Sequence changes in a minibinder against an MH2 domain-containing protein

The target was an MH2 domain-containing protein from Bilateria: ANDYDGSSRVRWCSLAYWELCTRVGRVFPVSKSVENVFGDMPHGDGLSLGTLATQNEAECEVVKRTRAKIGFGLTLSREDDGVWLYNRGDFAVFVNSPTLTGPNRTTTIVHKVQPGYSVKIFDYAKSACYQSLQNPELLDGPIDHNSVRISFVKGWGPKYSRQVITSCPCWLEVLLVPR

The starting design was a 66-residue minibinder: MSRSFYDRPEYREERKRLMKKYMEKYRKKKPNWSEKEIREAAEEDVYMTIRLLAYMDNLERYLRRR

All structures and effects on binding described here came from computed models of the complex, and none was measured.

Let us begin with Met56→Leu, in the binder's second helix, where methionine rested against the target's Val164 and Thr166. With this replacement, the binder was predicted to bind more tightly, and the candidate became the working design. Leucine only grazed Thr166, and binder Arg8 lost a hydrogen bond to the target, so the contacts did not explain the gain.

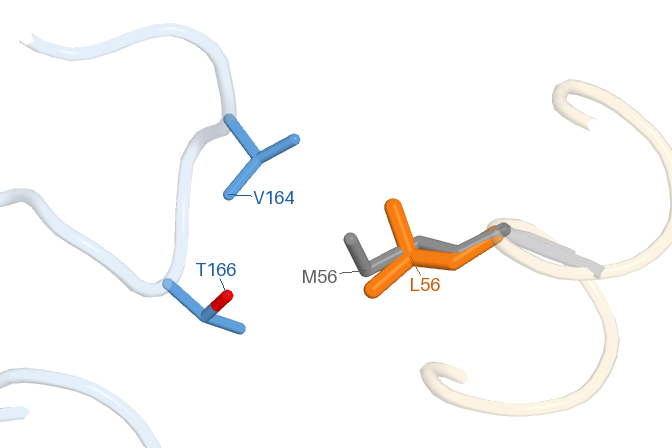
Met56→Leu, with the old side chain in gray, the new one in orange, and target residues Val164 and Thr166 in blue. Here and below, any dashes link polar atoms that lie close in one sampled model; the discussion ignores those that don't recur across predictions.

Next came Asn58→Gly, in the same helix. The asparagine hydrogen-bonded to the backbone of target Asp140 and lay against Gly141. With glycine in place, the binder matched the working design in predicted binding. Only a faint contact with Asp140 remained, suggesting that the hydrogen bond was worth little. The replacement was not kept.

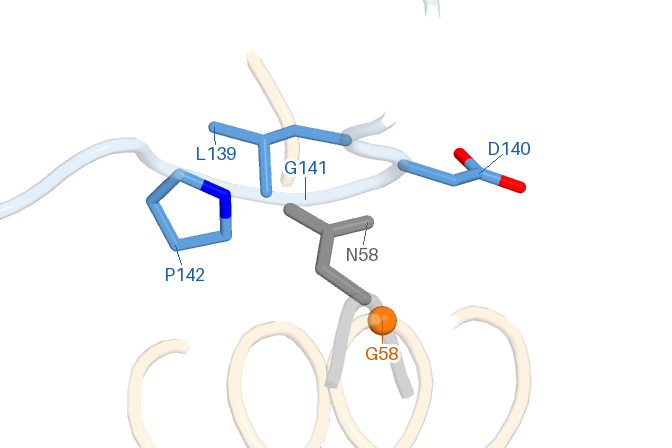
Asn58→Gly beside target Asp140, Gly141 and Pro142.

Now consider Tyr22→Trp/Lys25→Ile/Leu52→Ile. In the first helix, Tyr22 leaned on target Arg23 and Lys25 bonded to its backbone, while in the second, Leu52 sat against target Trp18, Thr166 and Trp171. Once these replacements were introduced, the modelled interaction weakened greatly, and they were dropped. Trp22 spread over target Arg23, Gly25 and Arg26, Ile25 made no lasting contact, and Ile52 traded Thr166 for target Glu173. Binder Met48 also left Trp18. A beta-branched side chain may have fitted the tryptophans poorly, although no single change could be blamed.

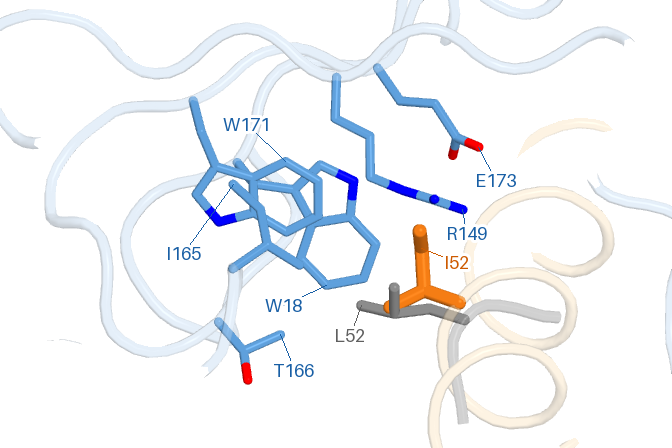
Leu52→Ile among target Trp18, Thr166, Trp171 and Glu173.

Tyr22→Asp/Arg61→Tyr/Arg66→Gln changed that same tyrosine on target Arg23, along with two arginines at the binder's C-terminal end that brushed target Asp140 and Thr107. The prediction was that binding would weaken, so the working design stayed. Asp22 held no stable contact, and Tyr61 and Gln66 only skimmed the target. Losing the ring against Arg23 was a plausible cause, and the acid formed no salt bridge to compensate.

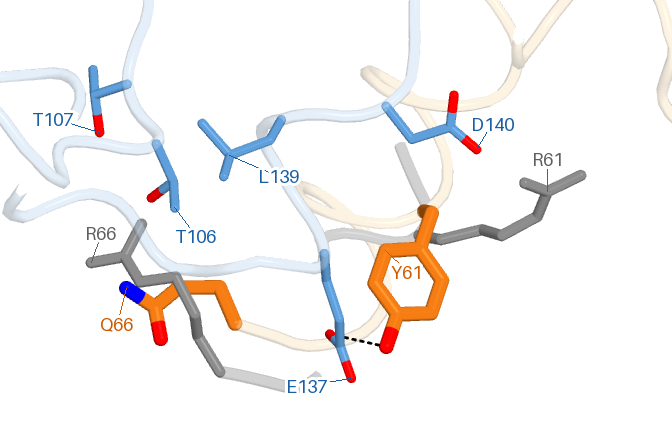
Arg61→Tyr and Arg66→Gln near target Thr106, Thr107, Glu137 and Asp140.

Leu63→Gln altered a residue late in the second helix that lightly touched target Thr106. Relative to the working design, it made an equivalent binder in the predictions and was not adopted. Glutamine touched Thr106 just as lightly, so this position seemed not to need a hydrophobic side chain.

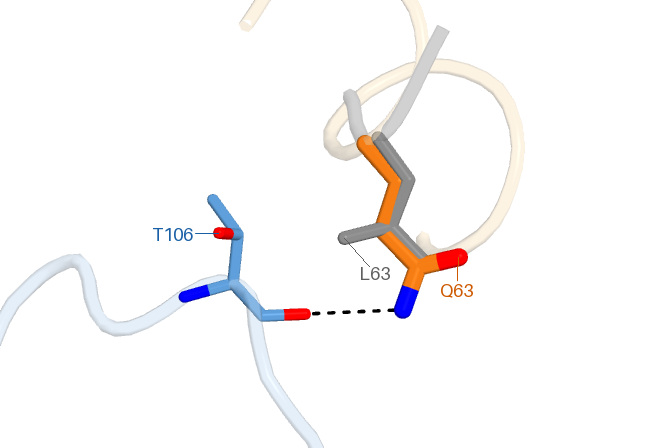
Leu63→Gln next to target Thr106.

In Asp7→Asn/Lys29→Gln/Trp33→Tyr, the first-helix Lys29 had lain against target Gln55. Of the two loop residues, Asp7 had no regular partner and Trp33 grazed target Arg26. With these replacements, the modelled binder appeared to bind more tightly, and it became the working design. Gln29 stayed against Gln55 and added hydrogen bonds to its backbone and to target Asn56, while the loop contacts were unchanged. Elsewhere, binder Lys21 bonded to target Thr22, binder Tyr22 bonded to the backbone of target Arg23, and binder Thr49 met target Trp18. An amide both donates and accepts hydrogen bonds, which may have suited this polar patch, but Gln29 was never tested alone.

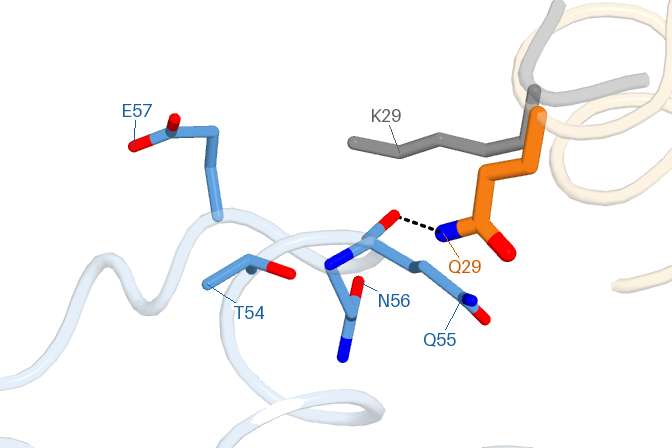
Lys29→Gln beside target Gln55 and Asn56.

Leu52→Trp took us back to the leucine against target Trp18, Thr166 and Trp171. With tryptophan in place, the binder was predicted to underperform the working design, and leucine stayed. The indole kept those partners, reached target Pro142, Ile143, Arg149 and Ile165, and hydrogen-bonded to Glu173. But notice that the binder shifted, and its Gln29 lost the bond to the target's Gln55 backbone. The extra bulk probably bought local contacts at the expense of the overall fit.

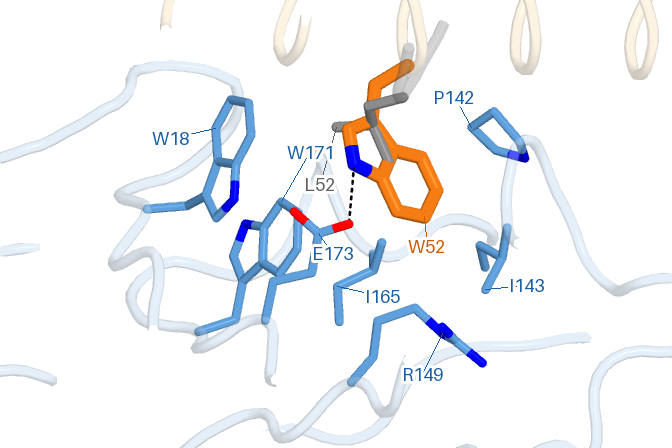
Leu52→Trp among target Trp18, Pro142, Arg149, Trp171 and Glu173.

Asp45→Tyr replaced a second-helix aspartate that formed a salt bridge with target Arg23. Once it was introduced, the computed interaction weakened, and the candidate was set aside. Tyrosine still lay against Arg23 but could not pair with its charge, and binder Lys21 and Tyr22 lost their hydrogen bonds to that loop. The aspartate may have held the arginine where the first helix could engage it.

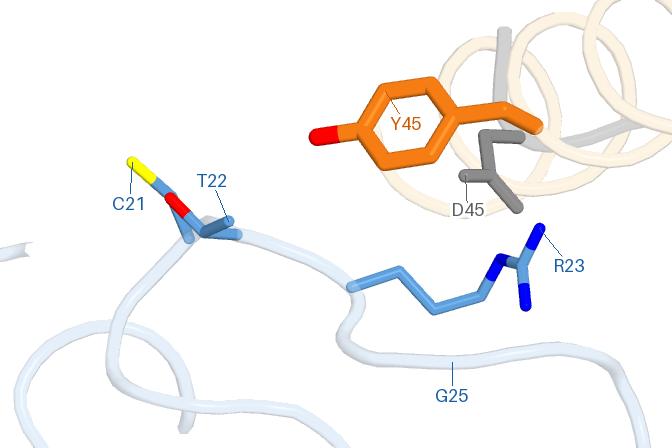
Asp45→Tyr beside target Thr22, Arg23 and Gly25.

Leu52→Phe/Leu59→Arg/Arg65→Trp lay wholly in the second helix. Leu52 sat on the target's two tryptophans, Leu59 skimmed target Arg105, Thr106 and Thr108, and Arg65 had no lasting contact. Binding was predicted to weaken sharply with these replacements, and none was kept. Phe52 reached target Cys21 but left Trp171, neither Arg59 nor Trp65 engaged the target, and the binder moved. This echoed the shift with tryptophan at 52 and hinted that a ring was too large there, though the other changes could have contributed.

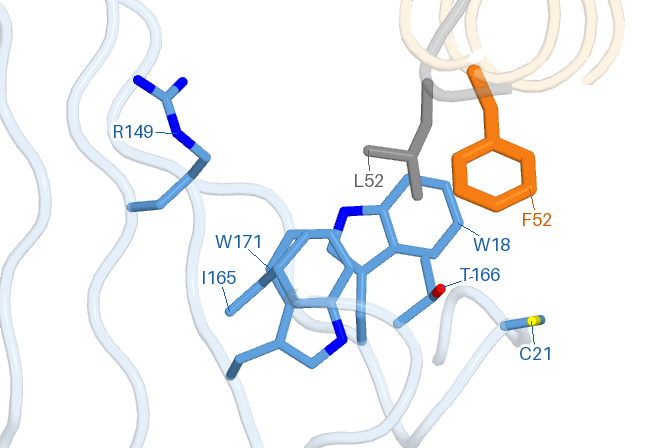
Leu52→Phe among target Trp18, Cys21, Thr166 and Trp171.

Then came Lys25→Ser/Asn58→Glu/Arg61→Glu. Lys25 bonded to the backbone of target Arg23, while the other two made glancing contacts around target Asp140. Relative to the working design, this was an equivalent predicted binder, and it was not carried forward. Ser25 and Glu61 had no steady partners, Glu58 rested on target Pro142, and the binder shifted, losing several first-helix hydrogen bonds. New packing by binder Met48 and Tyr55 may have offset those losses.

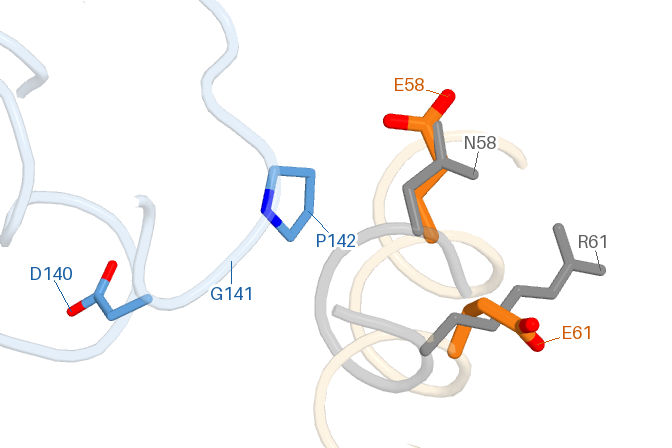
Asn58→Glu and Arg61→Glu near target Asp140, Gly141 and Pro142.

Tyr26→Trp/Asp45→Val/Leu59→Phe changed a first-helix tyrosine lying on target Arg26, the aspartate paired with target Arg23, and a leucine at the fringe of the interface. With these, the binder appeared to bind far less tightly in the model, and the candidate was dropped. Trp26 covered target Gly25 and Arg26, Phe59 grazed target Thr108, and Val45 touched Arg23 without a salt bridge. Binder Lys21 and Tyr22 lost their hydrogen bonds, as they had with tyrosine at 45, so the missing charge was probably part of the cost.

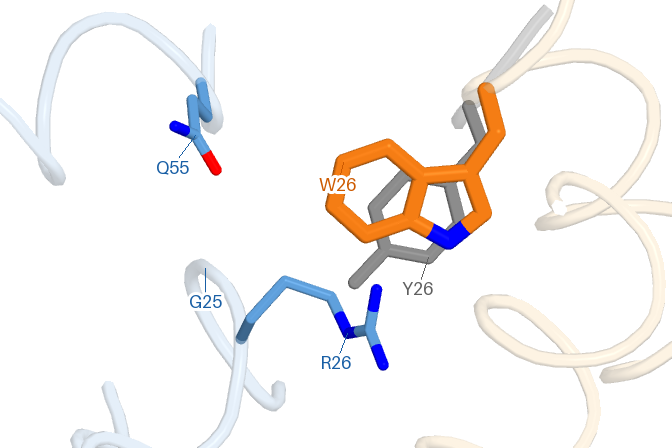
Tyr26→Trp beside target Gly25, Arg26 and Gln55.

Leu63→Asn revisited a leucine that by now rested against target Thr106. With asparagine in place, predicted binding matched that of the working design, which was retained. Asn63 brushed target Thr106 and Thr107, and binder Tyr62 gained a hydrogen bond to the backbone of target Leu139. Again, this edge seemed to tolerate a polar residue.

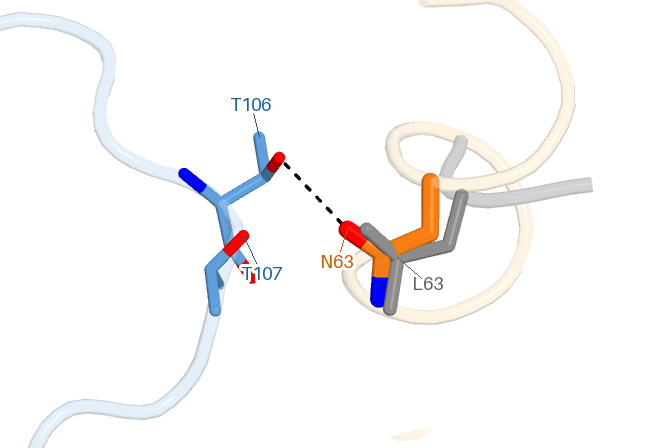
Leu63→Asn next to target Thr106 and Thr107.

In Ala41→Asp/Leu53→Phe/Arg65→Trp, all in the second helix, the alanine had sat against target Arg26, the leucine had grazed target Cys21, and the arginine had no stable contact. Once these were introduced, the predicted interaction became much weaker, and they were discarded. Asp41 formed a salt bridge with Arg26, but binder Glu44 lost its own, and binder Tyr26 came off that arginine. Neither new aromatic residue engaged the target. The added acid may have competed with the arginine's existing partners, though its effect was not isolated.

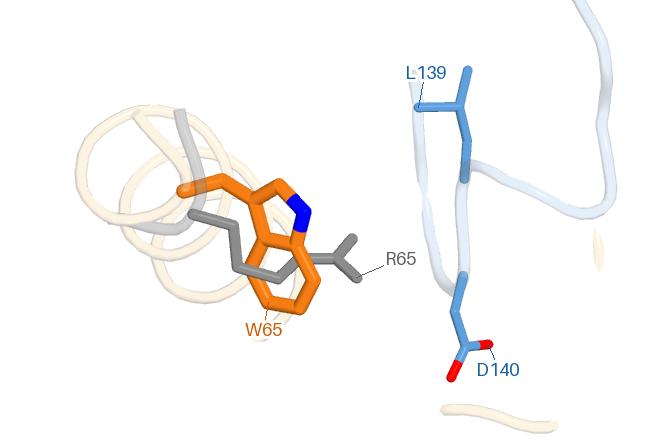
Arg65→Trp with target Leu139 and Asp140.

Lys30→His changed a residue in the loop between the binder's helices that just reached target Gln55. Binding was predicted to stay about the same, and lysine was retained. Histidine made no persistent contact, which suggested that the original one mattered little.

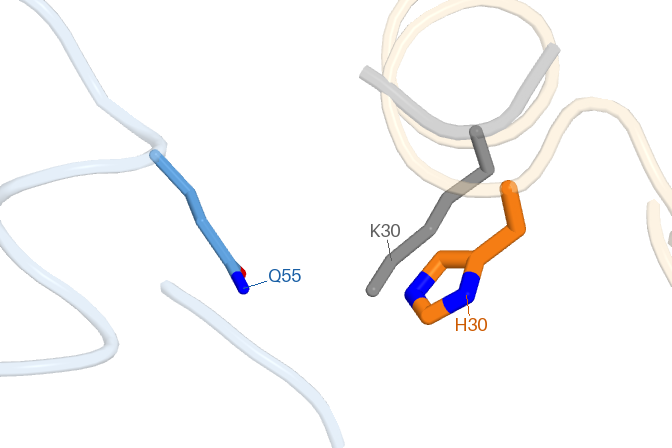
Lys30→His near target Gln55.

Glu40→Gly removed a second-helix side chain with no regular target partner. Relative to the working design, it gave an equally good binder in the computation and was not taken up. Glycine found no partner either, so the position probably lay outside the binding surface.

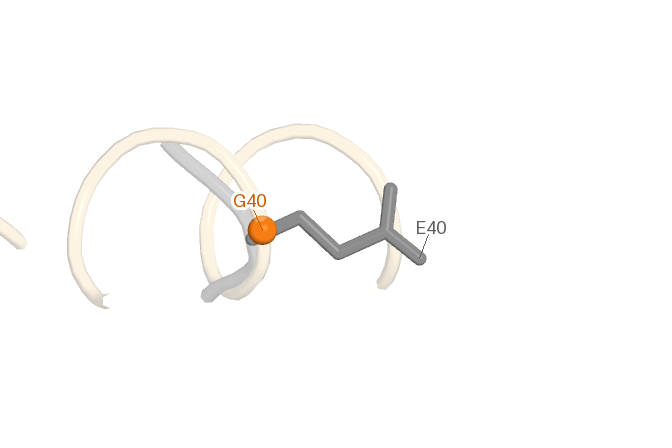
Glu40→Gly, with no target residue close enough to be drawn.

Tyr22→Phe/Glu44→Asp/Asn58→Gly involved both helices. Tyr22 lay on target Arg23 and bonded to its backbone, Glu44 paired with target Arg26 and touched Val27, and Asn58 skimmed target Asp140 and Pro142. With these replacements, the modelled binder appeared to bind just as tightly, and the working design stood. Phe22 kept the packing without the hydrogen bond, Asp44 kept Val27 without the salt bridge, and Gly58 grazed Pro142. Those two polar links seemed dispensable, although repacking of binder Met48 may have compensated.

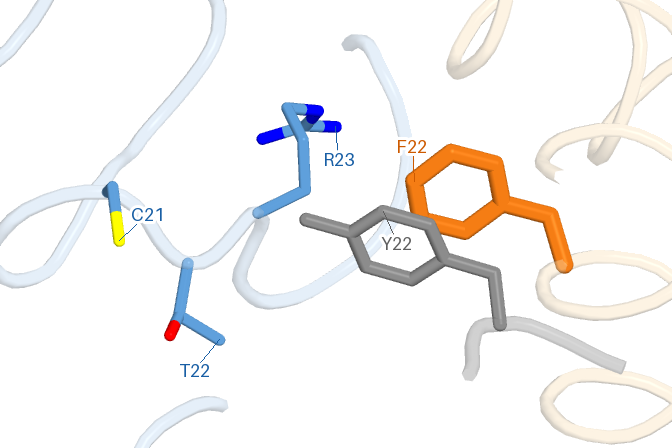
Tyr22→Phe beside target Cys21, Thr22 and Arg23.

The best design overall therefore carried Asp7→Asn/Lys29→Gln/Trp33→Tyr/Met56→Leu. It was predicted to bind far better than the starting design, through a confidently modelled interface.

Its sequence was: MSRSFYNRPEYREERKRLMKKYMEKYRKQKPNYSEKEIREAAEEDVYMTIRLLAYLDNLERYLRRR

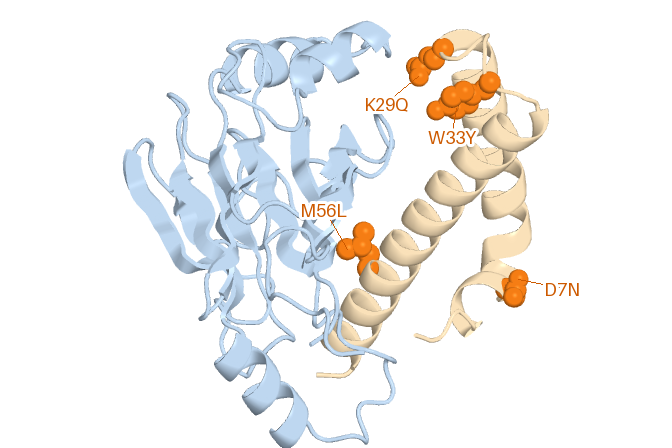
The whole final complex, with the target in pale blue, the binder in pale orange, and side chains that differ from the start as orange spheres.

So what did this target want? At the centre, the predictions favored binder Leu52 against target Trp18, Thr166 and Trp171, with binder Met48 and Thr49 also on Trp18, and leucine over methionine at 56. Alongside, binder Arg51 paired with target Asp144 and Glu173, binder Tyr55 lay on target Asp144 and Arg149, and binder Tyr62 on target Thr106 and Leu138. Of these positions, only 52 and 56 were varied, so the others' roles rested on modelled contacts alone.

Around the target's Arg23 and Arg26, the predictions favored a binder with aspartate at 45 and tyrosine or phenylalanine at 22, and, less certainly, with its Tyr26 and Ala41 intact. They also favored the combination that placed binder Gln29 against target Gln55 and Asn56. Binder positions 30, 40, 58 and 63 tolerated what was tried. What they advised against was an aromatic residue, and perhaps a beta-branched one, at 52, losing the charge at 45, and adding bulk or charge that won a local contact while unsettling its neighbours.